The starting design is a nanobody set against a staphylococcal helix-turn-helix (HTH) domain protein that binds the mecA promoter region, and it meets this target through its CDR3 loop.

Target sequence: MDRQSFTDLIQTKFKMVRIEAGYTQDTMAQTIGLSKKTLVQIEKERVLPNWTTCISICALFRDSEVLNSTFGCDPLEIVSNNFKKSLCISKPCTNK

Starting nanobody: QVQLQESGGGLVQAGGSLRLSCAASGSISSFLSMDWDRQAPGKQRELVATILRSGTIDYADSVKGRFTISRDNAKNTVYLQMNSLKPEDTAVYYCNALEAVDDHANRRYWGQGTQVTVSS

Predicted complex (target, then binder):
């Protein structure tokens, strides 16, 4: 999975992650460290969350069933295995 | 509101070469990345090559060793040199660029695409 595909998936699932958590847009924005304006634009799919925002979402919502189902594994394992530079071969997900 | 225009597509025999160009209407030196993607009929769009602002380059496995991405910041142009072309390289090739909107979000711009057809 490349960075563009990963970012697109996070954008697409972002609203459902918020609804799953029971958060308002204001609470979600505060939790991630976004302005509400930026959060609304991400949910409308008008802008992409940048790389550090995607990582923050994976870290904060690591236990999200939406994200775990989307990636087929732990969101942080996807990040570590696919996007952290290594001389070794990528490791598969440890669960699912 | 950046505009991207691809050129250099066409019909070529297998084993041949083409060079694609992507001209931007503004400075490309500030983009986070510029990419080439392709979409063959009946298939999903796939990433072919990327160049980051830092100069870091990555390729899809299917084109590695045959394709070379490069850029000329003075001409606001990104290139894709395609060598040893195969019929499976036949697709519409799209240029795209990633621009930061703020500290947390980006916008992606797409060109119109240029057709590459590789005959056997």
């Amino acid at each position: 999975m490349d960075r563009q595909s990963f970012t697109d998936l996070i954008q697409t699932k972002f609203k459902m992650v918020r609804i799953e958590a029971g958060y308002t847009q204001d609470t979600m924005a505060q939790t991630i460290g976004l302005s509400k304006k930026t959060l609304v634009q991400i949910e409308k799919e008008r802008v992409l969350p940048n790389w550090t925002t995607c990582i923050s979402i994976c870290a904060l919502f690591r236990d999200s069933e939406v994200l775990n189902s989307t990636f087929g594994c732990d969101p942080l394992e996807i990040v570590s295995n696919n996007f952290k530079k290594s001389l070794c071969i990528s490791k598969p997900c440890t669960n699912k | 509101q950046v505009q991207l225009q691809e050129s250099g597509g066409g019909l070529v025999q297998a084993g041949g070469s083409l060079r694609l160009s992507c001209a931007a209407s503004g400075s490309i030196s500030s983009f986070l990345s510029m990419d080439w993607d392709r979409q063959a009929p009946g298939k999903q769009r796939e990433l072919v090559a990327t160049i980051l602002r830092s100069g870091t380059i990555d390729y899809a496995d299917s084109v590695k060793g045959r394709f070379t991405i490069s850029r000329d910041n003075a001409k606001n142009t990104v290139y894709l040199q395609m060598n040893s072309l195969k019929p499976e390289d036949t697709a519409v090739y799209y240029c795209n660029a990633l621009e930061a909107v703020d500290d947390h979000a980006n916008r992606r711009y797409w060109g119109q695409g240029t057709q590459v057809t590789v005959s056997s």

Numbering is sequential along each chain and follows no antibody scheme. All structures and outcomes here are computed, and none has been measured in a laboratory.

The binder's Val101 and Ala105 rest against target Val47, its Asp102 hydrogen-bonds to target Thr38, and its Arg108 lies against target Gln4. The backbones of binder Asp103, His104 and Asn106 hydrogen-bond to the target's Leu48, Asn50 and Thr53. His104 also touches target Leu34 and bonds to the backbone of target Gly33, while Asn106 leans on target Asn50. Every swap is made in the binder and judged against the running best, initially this design.

A105S is predicted to be deleterious. The Ala105 methyl sits against target Val47, whereas the serine variant has no reliable placement. A hydroxyl probably suits this nonpolar contact poorly, and the swap is dropped.

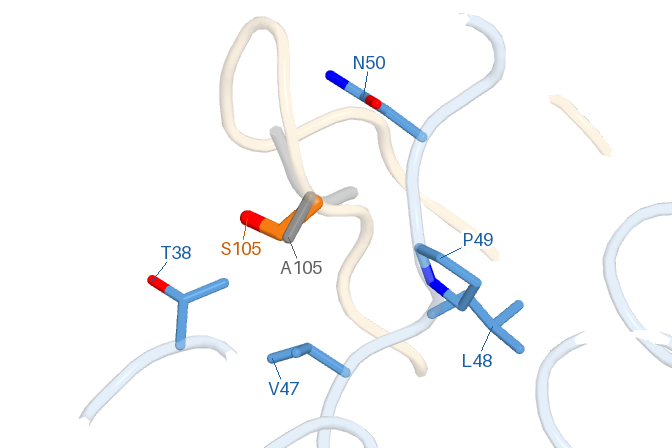
A105S is shown with target Val47, Leu48 and Asn50, with the old side chain in gray, the new one in orange and target residues in blue. Dashes in these pictures mark polar contacts in a single prediction; a bond that most other predictions lack is treated as absent in the text.

With R107E, predicted binding is weaker. Binder Arg107 only grazes target Arg46 and Val47, yet the glutamate variant finds no dependable fit. So faint a contact does not explain the loss, but an acid evidently gains nothing overall from the nearby target arginine.

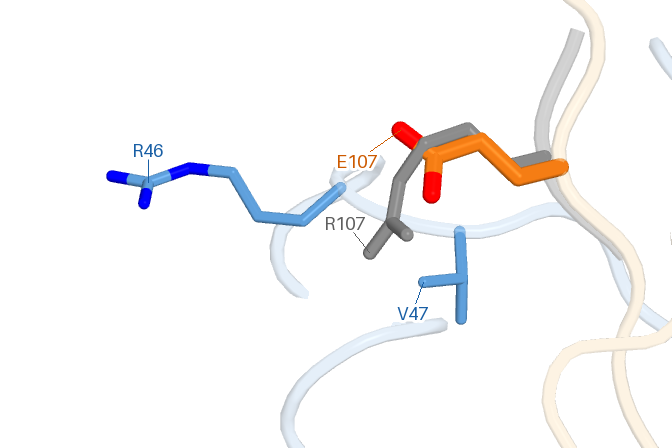
R107E is shown with target Arg46 and Val47.

R108N lowers predicted affinity. Binder Arg108 lays its long side chain against target Gln4, and with asparagine the complex becomes uncertain. The shorter residue may be unable to supply the same surface.

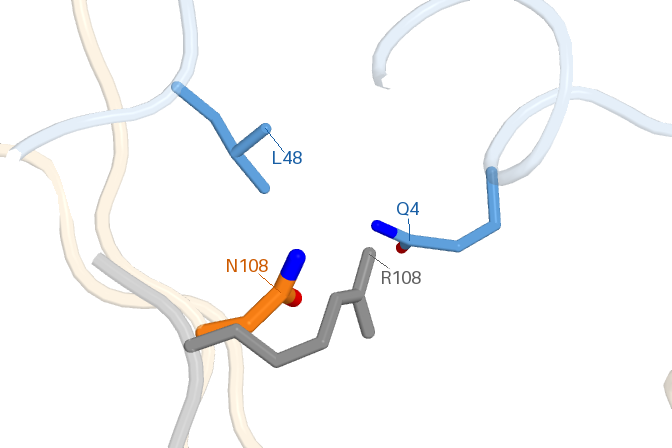
R108N is shown with target Gln4 and Leu48.

D35Y+D102I is predicted to be deleterious. Binder Asp35, in CDR1, has no persistent target contact at this stage, while Asp102 bonds to target Thr38 in a way that an isoleucine side chain cannot. The variant lacks a convincing pose, and either swap could be responsible.

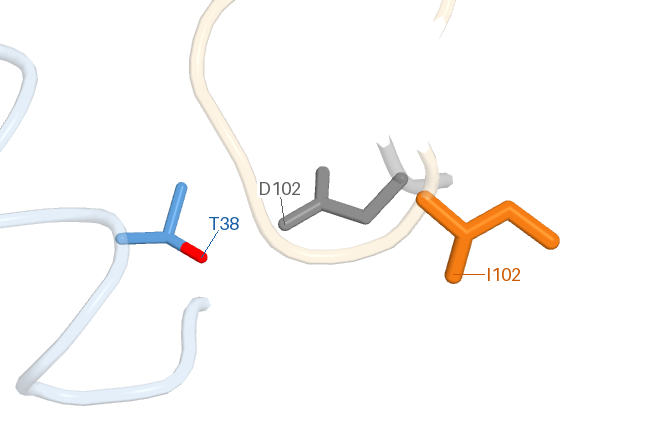
D102I, from the variant overlaid on the earlier pose, is shown with target Thr38.

D102F on its own weakens predicted binding. A bulky ring replaces the carboxylate that bonds to target Thr38, and the docking becomes unreliable. Taken with the isoleucine variant, this suggests that the threonine prefers a polar partner.

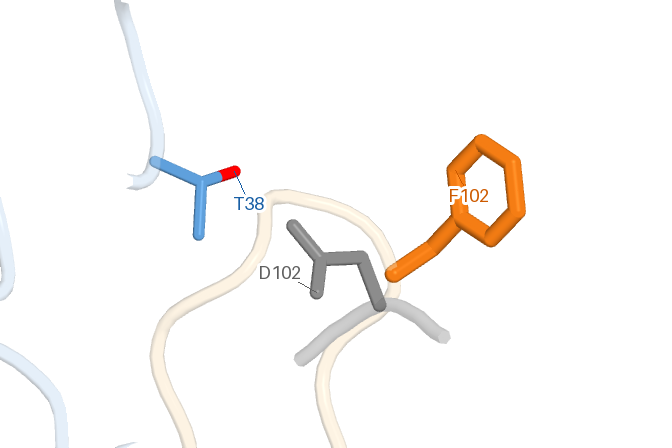
D102F, overlaid on the earlier pose, is shown with target Thr38.

Predicted affinity is lower for N106A. Binder Asn106 pairs backbone to backbone with target Leu48 and rests on target Asn50, but the alanine variant is not placed with confidence. Since alanine keeps the backbone groups, the asparagine side chain probably matters, through its contact or by shaping the loop.

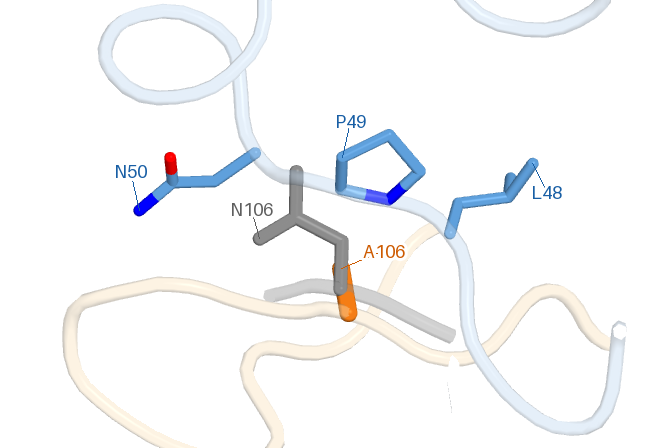
N106A is shown with target Leu48, Pro49 and Asn50.

R108S is predicted to be deleterious. Serine is even shorter than asparagine, and no settled pose replaces the one in which arginine meets target Gln4. Insufficient reach is again a plausible cause.

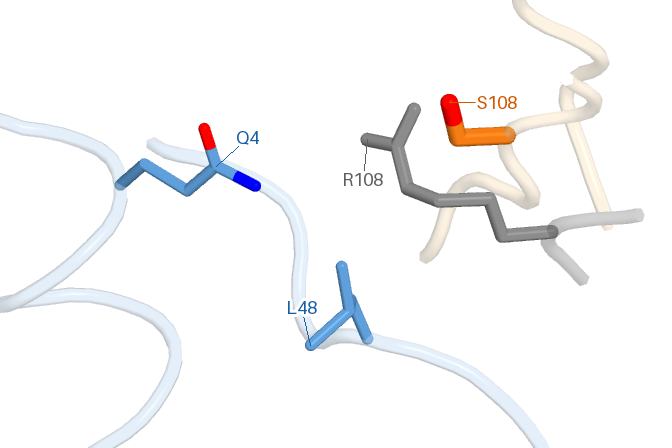
R108S is shown with target Gln4 and Leu48.

L98R gives weaker predicted binding. Binder Leu98, near the base of CDR3, has no lasting target contact, so no lost interaction explains why the variant docks uncertainly. A long, charged side chain there might disturb the loop's support.

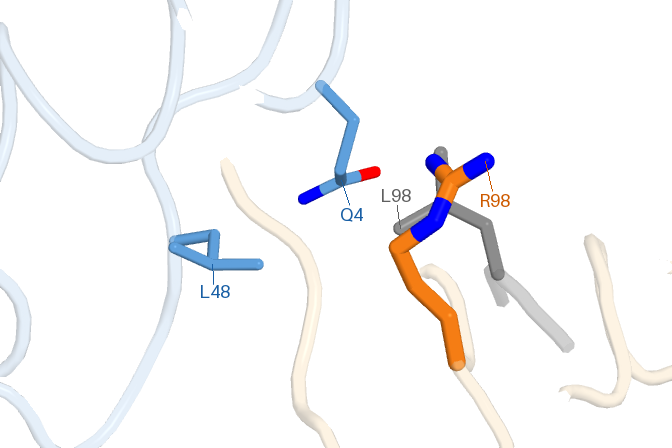
L98R is shown with target Gln4 and Leu48.

For A105S+R108I, predicted affinity is lower. The swaps alter the binder residues lying against target Val47 and Gln4, and no trustworthy arrangement emerges. A105S is already unfavorable alone, so little can be concluded about isoleucine, except that it does not rescue the variant.

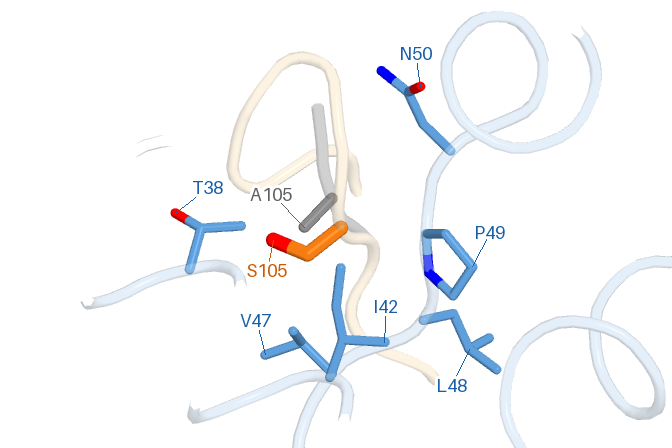
A105S, from the variant overlaid on the earlier pose, is shown with target residues including Ile42, Val47 and Asn50.

V101G+R107Y is predicted to be deleterious. Glycine removes the side chain that meets target Val47, and tyrosine replaces an arginine that merely brushes target Arg46 and Val47. The pose becomes doubtful, perhaps through lost nonpolar contact, although the two swaps cannot be separated. The starting design remains the running best.

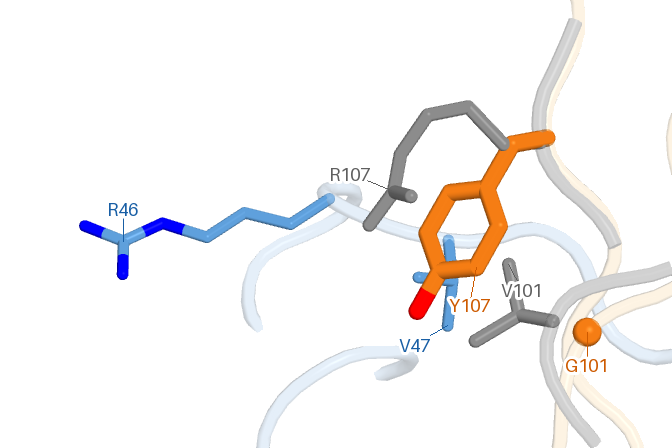
V101G+R107Y, overlaid on the earlier pose, is shown with target Arg46 and Val47.

S33E+D102N is predicted to be beneficial. Binder position 33, in CDR1, has no stable target contact as either serine or glutamate. Asn102 keeps the hydrogen bond to target Thr38, so that bond does not appear to need a negative charge. The contacts neither explain the gain nor assign it to one swap, and both are carried into the new running best.

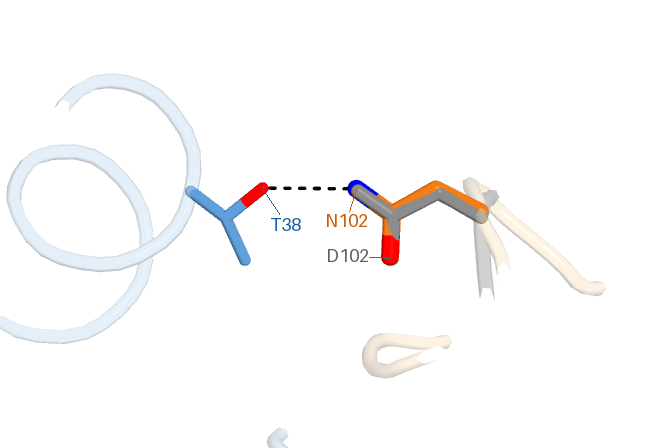
D102N is shown with target Thr38.

With L98I+V101I, predicted binding is much weaker. In the running best, binder Leu98 lightly touches target Leu48 and Val101 sits against target Val47, but the variant has no credible placement. Both swaps preserve nonpolar character, which suggests that exact shape matters at one position or both.

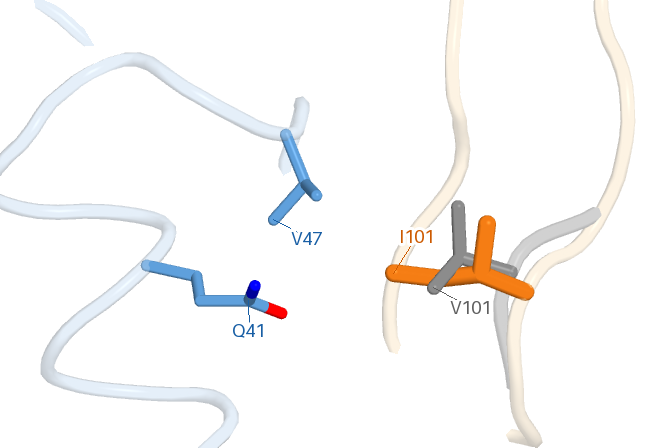
V101I is shown with target Gln41 and Val47.

V101A lowers predicted affinity sharply. Trimming valine to a methyl leaves less surface to offer target Val47, and the complex loses its well-defined pose. This swap isolates position 101 and supports the inference that valine's bulk helps seat the loop.

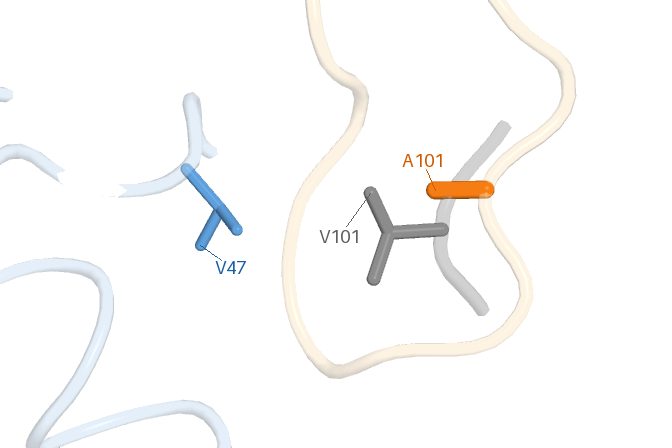
V101A, overlaid on the earlier pose, is shown with target Val47.

Predicted binding is stronger with L52G. This CDR2 position makes no sustained target contact before or after the swap. Elsewhere, binder His104 loses its bond to the backbone of target Gly33, and binder Trp110 loses a contact that it makes with target Gln4 in the preceding design. These losses do not explain the improvement, which may be indirect. L52G joins the running best.

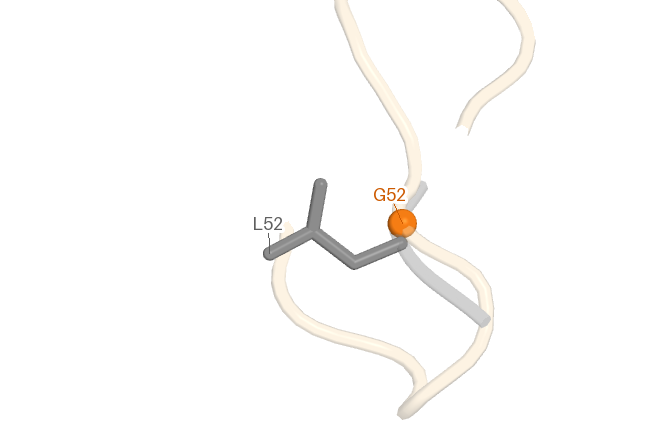
L52G is shown, with no target residue close enough to be drawn.

A105P+R108K is predicted to be strongly deleterious. The original residues lie against target Val47 and Gln4, and the variant cannot be placed reliably. Proline constrains the backbone between two residues that bond to the target, while lysine keeps arginine's charge but lacks its flat guanidinium group. Either could account for the loss.

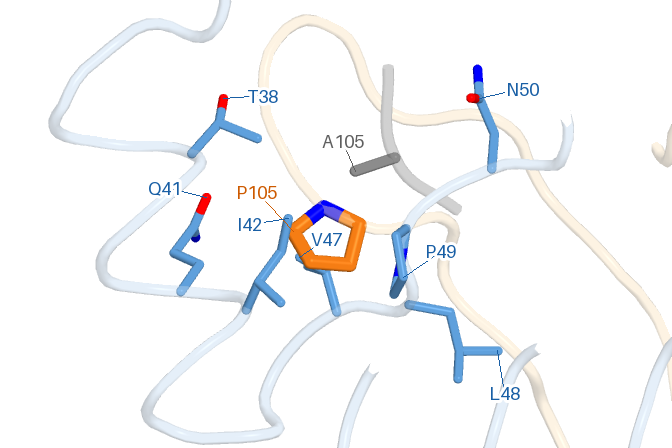
A105P, from the variant overlaid on the earlier pose, is shown with target residues including Val47, Leu48 and Asn50.

With A100E, predicted affinity is much higher. Neither alanine nor glutamate at this CDR3 position holds a steady target contact, but the backbone of binder Leu47, in the framework, gains a hydrogen bond to target Asp2. The glutamate may shift the loop or the docking angle so that the framework engages better, though the contacts do not establish this. The swap is carried forward.

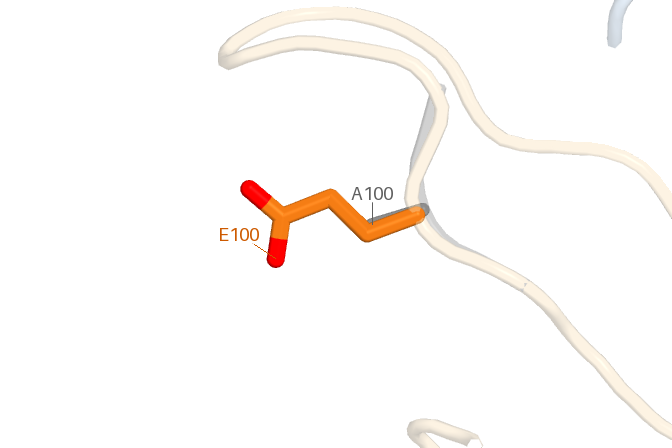
A100E is shown, with no target residue close enough to be drawn.

S30E is predicted to be neutral. This CDR1 position makes no regular contact with the target as either residue, which fits the lack of a clear effect. The running best keeps its serine.

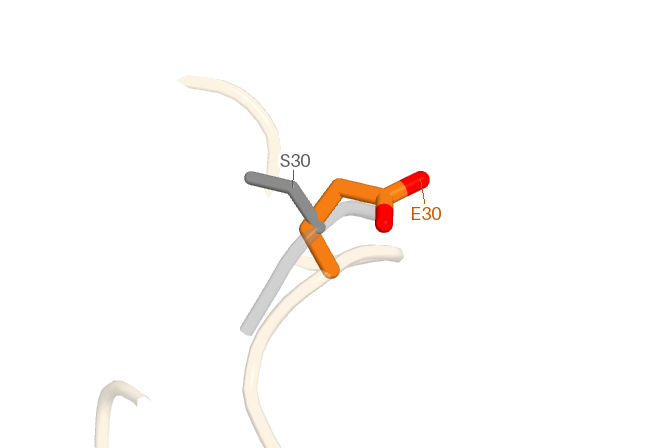
S30E is shown, with no target residue close enough to be drawn.

D58T+V101R leaves predicted binding far weaker. Binder Asp58, in CDR2, has no consistent target contact, whereas Val101 rests on target Val47, and the variant has no secure pose. A long, charged arginine plausibly fits that nonpolar spot badly, but a contribution from D58T cannot be excluded.

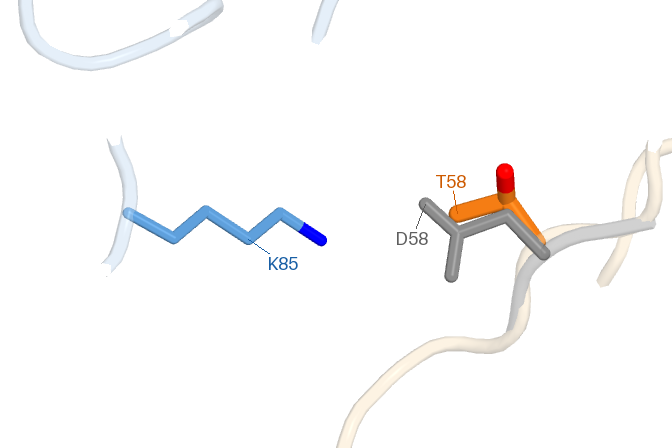
D58T, from the variant overlaid on the earlier pose, is shown with target Lys85.

R108N, now made in the current running best, lowers predicted affinity markedly. Binder Arg108 still lies against target Gln4, and asparagine again leaves the docking unresolved. The swaps accumulated elsewhere do not appear to make this arginine dispensable.

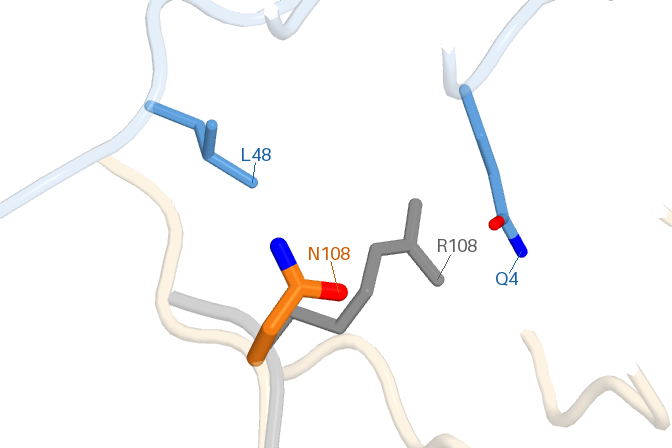
R108N, overlaid on the earlier pose, is shown with target Gln4 and Leu48.

The best design overall is S33E+L52G+A100E+D102N, with a confidently modelled interface and far stronger predicted binding than the start.

Final nanobody: QVQLQESGGGLVQAGGSLRLSCAASGSISSFLEMDWDRQAPGKQRELVATIGRSGTIDYADSVKGRFTISRDNAKNTVYLQMNSLKPEDTAVYYCNALEEVNDHANRRYWGQGTQVTVSS

It retains nearly all the original CDR3 contacts and engages the target's N-terminal region more broadly. Binder Asp35, Asp37 and Asn96 hydrogen-bond to target Gln4, binder Arg45 forms a salt bridge with target Asp8, and binder Leu47 both bonds to and rests against target Asp2.

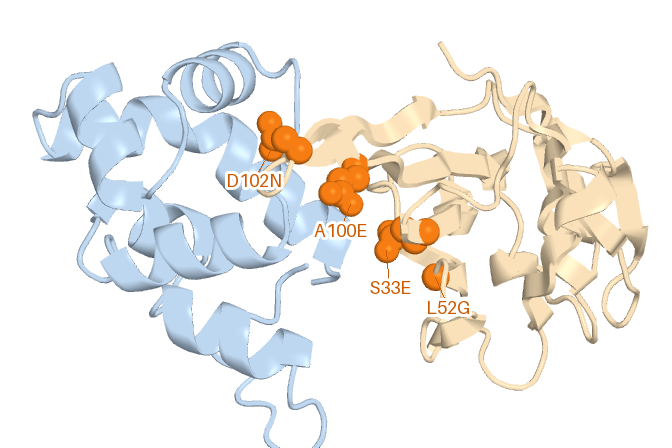
The whole final complex is shown with the target in pale blue, the binder in pale orange and the side chains that differ from the start as orange spheres.

The predictions favor a binder whose CDR3 backbone, at positions 103, 104 and 106, bonds to the target's Leu48, Asn50 and Thr53. Around this they favor compact nonpolar residues against target Val47 (Val101 and Ala105), a small hydrogen-bonding residue for target Thr38 (Asn or Asp at 102), Asn106 against target Asn50, and the long Arg108 against target Gln4. The best model also offers polar partners to target Gln4 and a positive charge to target Asp8, although no swap isolates those contacts. Glu100 and Gly52 are favored without steadily touching the target, so positions outside the contact surface deserve attention. The predictions disfavor trimming the side chains at 101, 106 or 108, a hydroxyl at 105, a bulky hydrophobe at 102, glutamate at 107 and arginine at 98.